The target is KefF, an ancillary protein of the glutathione-regulated potassium-efflux system of Enterobacteriaceae.

Target sequence: MILIIYAHPYPQHSHANKRMIEQAEQLEGVEIRSLYHLYPDFNIDIAAEQQALSRADLVVWQHPMQWYSVPPLLKLWLDKVLAHGWAYGHNARALHGKSLLWAVTTGGGVHHFDIGSHPGFEVLAQPLQATALYCGMNWLPPFVTHCTFICDDETLQAQARHYRQRLLDWQEAPRG

The binder is a nanobody of 112 residues, which starts as: EVQLVESGGGLVQAGGSLRLSCVASGINIGLYQMAWYRQPPGNERDWVATIEGSYAIYADSVKGRFTVSRDNAKNTLYLQMNSLEPEDTATYYCWDNFRSIWGQGTLVTVSS

Backbone model:
Amino acid sequence: MILIIYAHPYPQHSHANKRMIEQAEQLEGVEIRSLYHLYPDFNIDIAAEQQALSRADLVVWQHPMQWYSVPPLLKLWLDKVLAHGWAYGHNARALHGKSLLWAVTTGGGVHHFDIGSHPGFEVLAQPLQATALYCGMNWLPPFVTHCTFICDDETLQAQARHYRQRLLDWQEAPRG
Amino acid sequence: EVQLVESGGGLVQAGGSLRLSCVASGINIGLYQMAWYRQPPGNERDWVATIEGSYAIYADSVKGRFTVSRDNAKNTLYLQMNSLEPEDTATYYCWDNFRSIWGQGTLVTVSS
């Protein structure tokens, strides 16, 4: 079971993320939770989110990059749903052994993150990677889609089909 | 430290073929999205192709003519360029999509 935690503040205006979701919906065994649709008032149902997480083997955090970080509702989801005594802390193993995929889009071109010294774009993953590892999850190589405001529709569609293939490859990987 | 080193560029006649290589160090390329970009003289870098695992996507201008591949044992990314046109003249760059690392580039010149 793949669970996509999808956090786009304006999902009807998405160029890349909407195409990615439409492609992921074609797969069996994918559950999509659009946080801004479910919780427009930011009142997260923690029990419902934890139940969805319990069913998942792969958790995907899918969002546009906002100010080098996550949209506010995804941050709130992390703060509320990854609770002490459930996701971490003494004897908390609810997420242990699950895989985590960061699926992030950026509006600018690849040059936006070409900052002549290391670390580059990967430094932006560190808080999320630390969160996943602290909860006992396996951090996968992220799926990154740049240039969502400047790439043409054909390129964005190809990148979205690539996203579906990434999820399908994970489902079809040898079990063991 | 991650380093990407391109090679295989040169002068080729229109209709010809060329294979570019990108040798990576400090990273396992089989785990990440890797890409080729090209910068025509006096222009900005344009996306050419992206590969992850065995799955590849291509810009429309090169689809059917270019093939991206990799050899994980050699930690090397390849770009096979066939049916080359003068418009393919550019410096070709290897790109690590997650780490935002460029290689130094290799020049391809396609003569009429």
């Amino acid at each position: 079971m793949i669970l996509i935690i999808y956090a786009h503040p304006y999902p009807q205006h998405s160029h890349a993320n909407k195409r990615m979701i439409e492609q992921a919906e074609q797969l069996e065994g994918v559950e999509i939770r659009s946080l801004y649709h479910l919780y427009p008032d930011f009142n997260i149902d923690i029990a419902a989110e934890q139940q969805a997480l319990s069913r998942a083997d792969l958790v995907v955090w899918q969002h546009p990059m906002q100010w080098y970080s996550v949209p506010p509702l995804l941050k709130l989801w992390l703060d509320k749903v990854l609770a002490h005594g459930w996701a971490y802390g003494h004897n908390a193993r609810a997420l242990h052994g699950k895989s985590l995929l960061w699926a992030v889009t950026t509006g600018g071109g690849v040059h936006h993150f070409d900052i002549g010294s290391h670390p580059g774009f990967e430094v932006l993953a560190q808080p999320l990677q630390a969160t996943a590892l602290y909860c006992g999850m396996n951090w996968l190589p992220p799926f990154v889609t740049h240039c969502t405001f400047i790439c043409d529709d054909e390129t964005l569609q190809a990148q979205a089909r690539h996203y579906r293939q990434r999820l399908l490859d994970w489902q079809e990987a040898p079990r063991g | 430290e991650v380093q990407l080193v391109e090679s295989g560029g040169g002068l080729v006649q229109a209709g010809g073929s060329l294979r570019l290589s990108c040798v990576a160090s400090g990273i396992n390329i089989g785990l990440y999205q890797m890409a080729w970009y090209r910068q025509p003289p006096g222009n900005e870098r344009d996306w050419v192709a992206t590969i992850e695992g065995s799955y590849a996507i291509y810009a429309d201008s090169v689809k059917g003519r270019f093939t991206v591949s990799r050899d994980n044992a050699k930690n090397t990314l390849y770009l096979q360029m066939n049916s080359l046109e003068p418009e393919d003249t550019a410096t070709y760059y290897c790109w690590d999509n997650f780490r935002s690392i460029w290689g130094q580039g290799t020049l391809v010149t396609v003569s009429s």

The site on KefF spans helices, strands and loops. It offers nonpolar surface around V110, F121 and P142, a strand with accessible backbone at V144 and H146, and a largely polar helix bearing E154, H162 and R166. Numbering is sequential along each chain and follows no antibody scheme.

Nothing here is measured in a lab: the structures are predicted, and each effect is judged from the computed interface. Each trial makes one or more swaps in the parent, meaning the best design so far.

Trial 1. What happens when E52D shortens an acidic side chain in the binder's CDR2?

Result: The calculation sees about no difference, and the parent stays. Like glutamate, aspartate forms a salt bridge with target R166 and rests against target H162, although its side chain makes no hydrogen bond to that histidine. Binder Y55 gains a backbone hydrogen bond to H162, while binder S100 loses its bond to the backbone of target F121. Either length of acid seems acceptable.

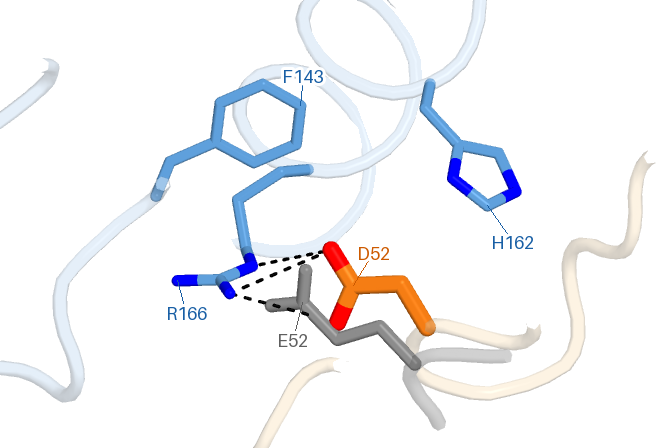
E52D beside target F143, H162 and R166, with the old side chain gray, the new one orange and the target's residues blue. Here and below, any dashes link polar atoms that lie close in one sampled model; only those that persist from model to model count as bonds in the text.

Trial 2. How does F98D fare, putting an acid in place of an aromatic ring in CDR3?

Result: It is predicted to bind far worse. In the parent, F98 nestles among target W102, F121, E122, A125 and P142. The variant cannot be placed reliably, but aspartate would plausibly leave this mostly nonpolar pocket underfilled and bring a negative charge near E122.

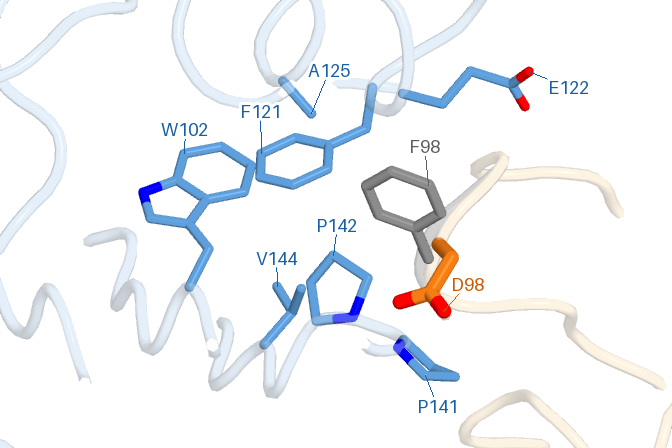
F98D laid onto the parent's pose, among target W102, F121, E122, A125 and P142.

Trial 3. What does Y55L do, exchanging a CDR2 ring for a branched aliphatic side chain?

Result: The calculation favors it, and it becomes the parent. Tyrosine lies against target R161 and H162, whereas leucine meets H162 and Q165 and makes a backbone hydrogen bond to H162. Binder I57 now touches H162 too. Binder E52 loses its hydrogen bond to that histidine, reaches target F143 and nears the like-charged target D169. Leucine may let the loop settle more comfortably on the helix.

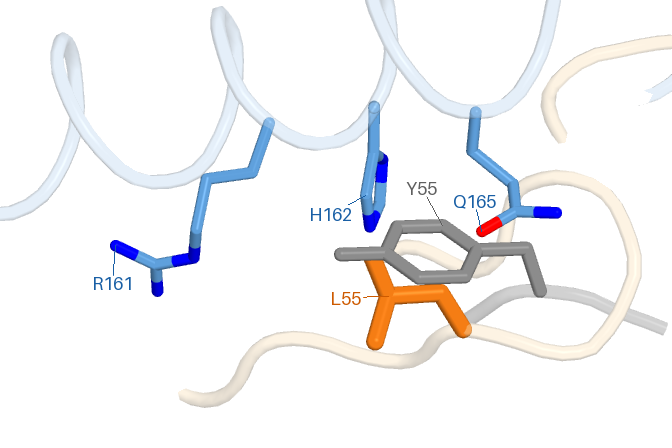
Y55L next to target R161, H162 and Q165.

Trial 4. What follows when L31D brings a negative charge into CDR1?

Result: This swap is disfavored. Both side chains touch target P141, but a carboxylate is probably a poorer partner for proline's nonpolar ring. Elsewhere, binder W47 loses contact with target T155, and binder E52 moves away from target D169.

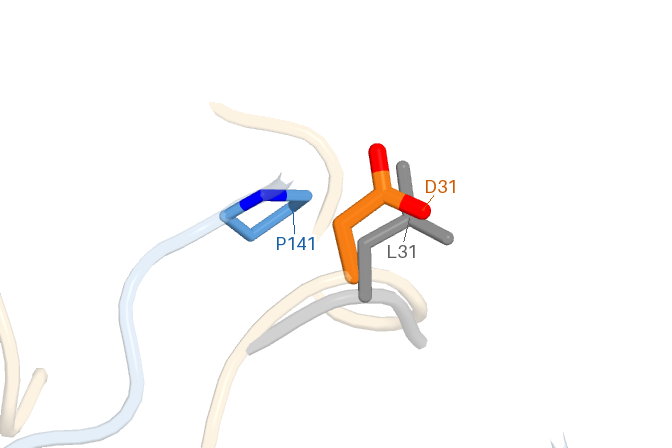
L31D beside target P141.

Trial 5. How does the smaller, still hydrophobic side chain of F98L do in CDR3?

Result: Predicted binding is far worse. The parent's phenylalanine contacts target F121, E122, A125 and P142, and with leucine no dependable complex emerges. Taken with F98D, this suggests that the pocket needs the ring's size or flat shape as well as its nonpolar character.

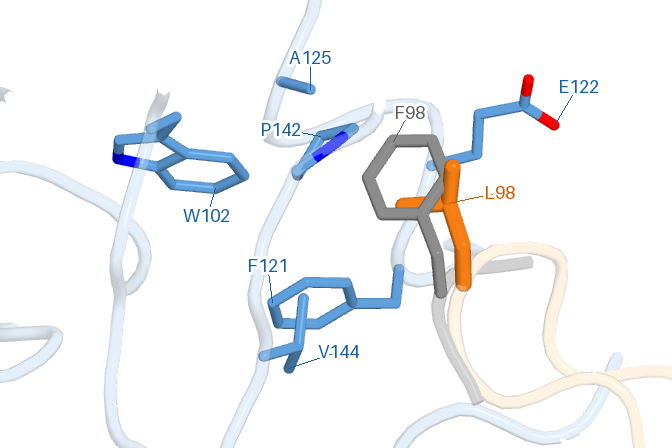
F98L with target W102, F121, E122, A125 and P142.

Trial 6. What is the combined effect of E52H and I57V in CDR2 and W95I in CDR3?

Result: The trio is strongly disfavored by the calculation. In the parent, E52 pairs with target R166, I57 leans on target A158 and H162, and W95 covers target V110. The variant's placement is uncertain. Losing the salt bridge or shrinking either nonpolar side chain could matter, and this trial cannot separate them.

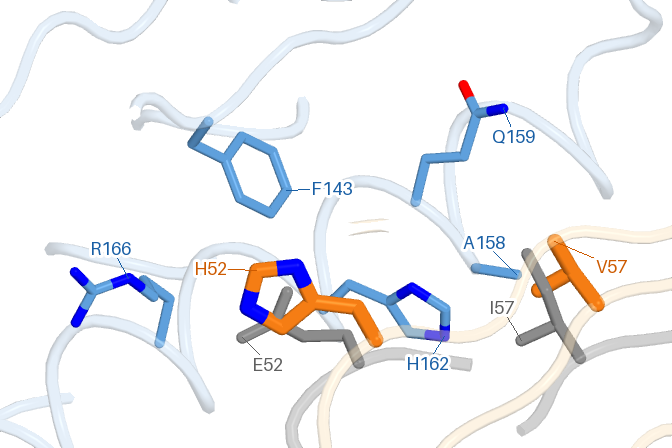
E52H and I57V near target F143, A158, H162 and R166.

Trial 7. What comes of Y32K, which replaces a CDR1 aromatic with a flexible cation?

Result: The variant is predicted to bind far worse. Tyrosine sits against target P141, while the lysine design has no trustworthy pose. Aromatic rings stack well on proline, so the loss of that pairing is one likely cause, and repulsion from target R166 may be another.

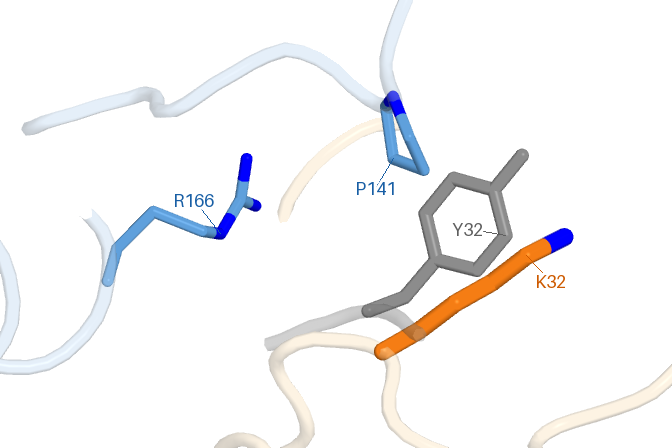
Y32K with target P141 and R166.

Trial 8. How does the calculation treat L31I, which moves a branch point in CDR1?

Result: It disfavors the swap. Isoleucine touches target P141 as leucine does, and the only other change is that binder E52 is no longer close to target D169. These contacts do not explain the decline.

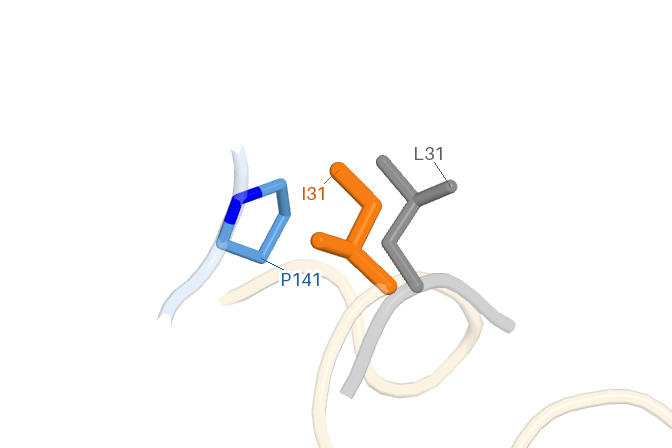
L31I next to target P141.

Trial 9. What does the same exchange of isomers do in CDR2, as L55I?

Result: Much worse binding is predicted. Isoleucine retains the backbone hydrogen bond to target H162 and the contacts with H162 and Q165, and binder E52 again shifts away from target D169. The contacts leave so large a drop unexplained, though branching next to the backbone might strain the loop.

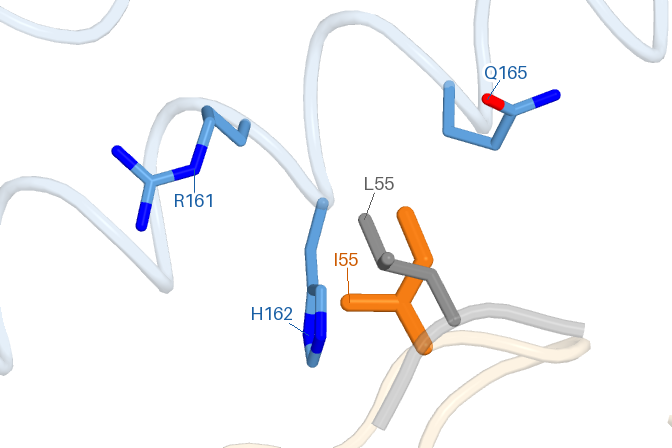
L55I alongside target R161, H162 and Q165.

Trial 10. What happens when I57S puts a small polar residue into CDR2?

Result: This design is predicted to bind better and takes over as the parent. Isoleucine lies against target A158 and H162; serine gives up A158 but adds a hydrogen bond to H162. Binder W47 now reaches A158, and binder D60 makes a backbone hydrogen bond to target E154. Binder Q33 trades its contacts with target F143 and V144 for a hydrogen bond to Q159, and binder E52 leaves H162. A small hydroxyl group appears to suit the histidine while leaving room for its neighbors.

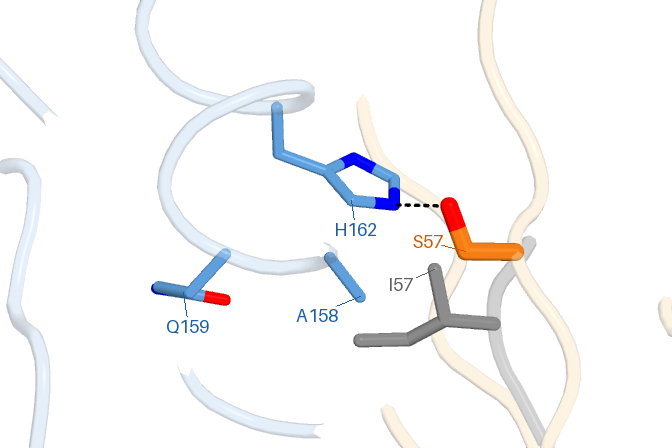
I57S facing target A158, Q159 and H162.

Trial 11. How does E52F fare, with an aromatic ring replacing the CDR2 acid?

Result: It is heavily disfavored. Glutamate touches target F143 and forms a salt bridge with target R166, and the variant finds no convincing position. Phenylalanine could in principle stack on F143, but it cannot supply the negative charge that the tolerated E52D preserves.

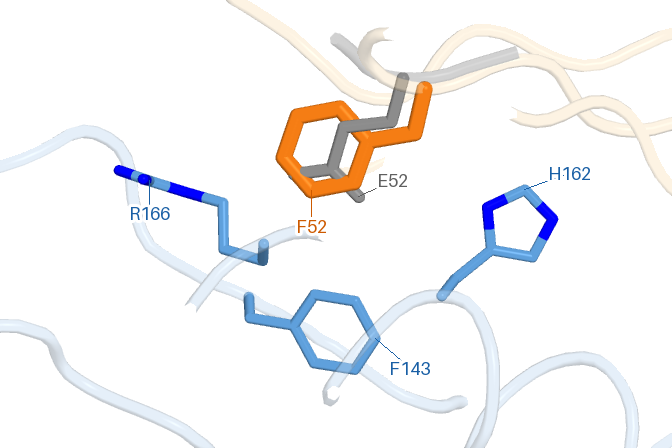
E52F near target F143, H162 and R166.

Trial 12. What does R99Q do by removing a positive charge from CDR3?

Result: The prediction is for far worse binding. Arginine lies against target E122, and the glutamine variant's contacts cannot be trusted. No salt bridge is modelled here, but general attraction to the acidic E122, or arginine's longer reach, may contribute.

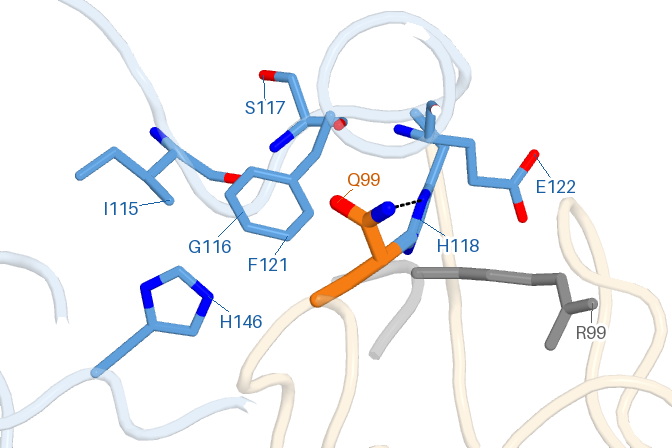
R99Q with target H118, F121, E122 and their neighbors.

Trial 13. What is the effect of S57W, which installs a large ring system in CDR2?

Result: The calculation disfavors it by a wide margin. Serine's hydrogen bond to target H162 depends on its hydroxyl, and the tryptophan design yields no reliable arrangement. The indole is probably too bulky for the space against the helix.

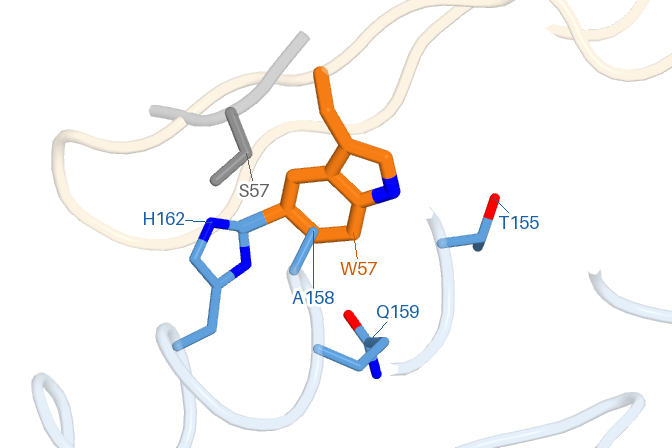
S57W beside target T155, A158, Q159 and H162.

Trial 14. How does N97S turn out, trading one polar CDR3 residue for a shorter one?

Result: It is predicted to bind much worse. Asparagine hydrogen-bonds to the backbone of target V144 and rests on that residue, while its own backbone bonds to target H146. The variant is not placed with confidence, and serine may simply be too short to reach the strand.

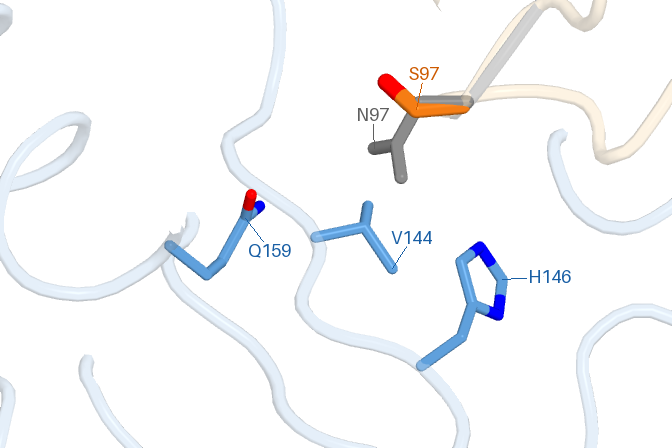
N97S laid onto the parent's pose, with target V144, H146 and Q159.

Trial 15. What happens when A59R adds a long, positive side chain to CDR2?

Result: The swap is favored and is carried into the new parent. Alanine only grazes target E154, whereas arginine forms salt bridges with target D152 and E154 and a hydrogen bond to T155. Its length and charge seem to engage an acidic patch that alanine leaves unused.

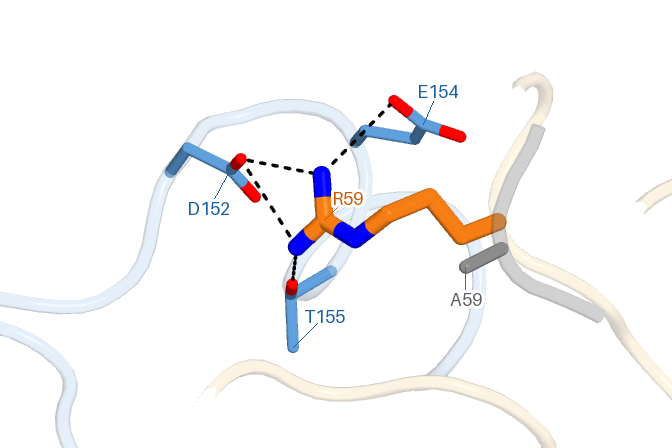
A59R with target D152, E154 and T155.

Trial 16. What do T50L and E52D in CDR2 do together with S100V in CDR3?

Result: The combination is predicted to bind better, and all three swaps are kept. S100 touches target F113, while valine meets the nonpolar target V110 and F121. D52 preserves the salt bridge with target R166 but lets go of F143. T50 rests on target H162, whereas leucine only brushes A158, Q159 and H162.

Elsewhere, binder Q33 returns from target Q159 to F143 and the V144 backbone, binder Y37 exchanges contact with target V110 for a hydrogen bond to T148, and binder R45 leaves target H111. Valine's hydrophobic fit is a plausible contributor, but no single swap can take the credit, and E52D alone is neutral in the starting design.

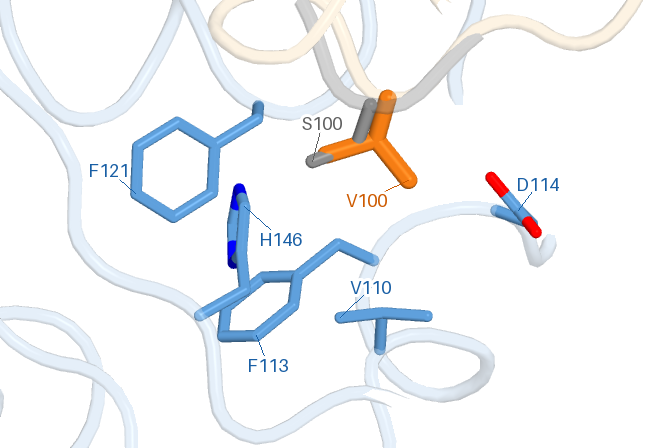
S100V among target V110, F113, D114, F121 and H146.

The best design overall carries T50L, E52D, Y55L, I57S, A59R and S100V. It is predicted to bind far better than the start, and its interface is modelled with confidence.

Final sequence: EVQLVESGGGLVQAGGSLRLSCVASGINIGLYQMAWYRQPPGNERDWVALIDGSLASYRDSVKGRFTVSRDNAKNTLYLQMNSLEPEDTATYYCWDNFRVIWGQGTLVTVSS

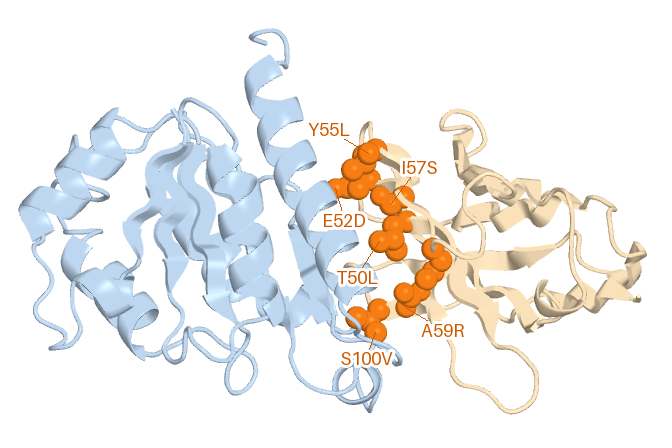
The whole final complex, with the target pale blue, the binder pale orange and the side chains that differ from the start as orange spheres.

On the nonpolar side of this site, the predictions favor a phenylalanine at binder position 98, set among target F121, E122, A125 and P142, with arginine at 99 beside target E122. Binder W95 and V100 cover target V110, though neither is tested alone. Along the strand, they favor asparagine at 97 to bond with the target V144 backbone, and tyrosine at 32 and leucine at 31 near target P141.

Against the polar helix, the predictions favor close fit and complementary charge: an acid at binder position 52 for target R166, leucine at 55 for target H162 and Q165, a small hydrogen-bonding serine at 57 for H162, and arginine at 59 for target D152 and E154.

They argue against shrinking binder F98 or N97, removing the charge at 52 or 99, putting aspartate at 31 or lysine at 32, and crowding 57 with a large ring. Even isoleucine for leucine is disfavored at 31 and strongly so at 55, which suggests that this target asks for particular shapes as well as suitable chemistry.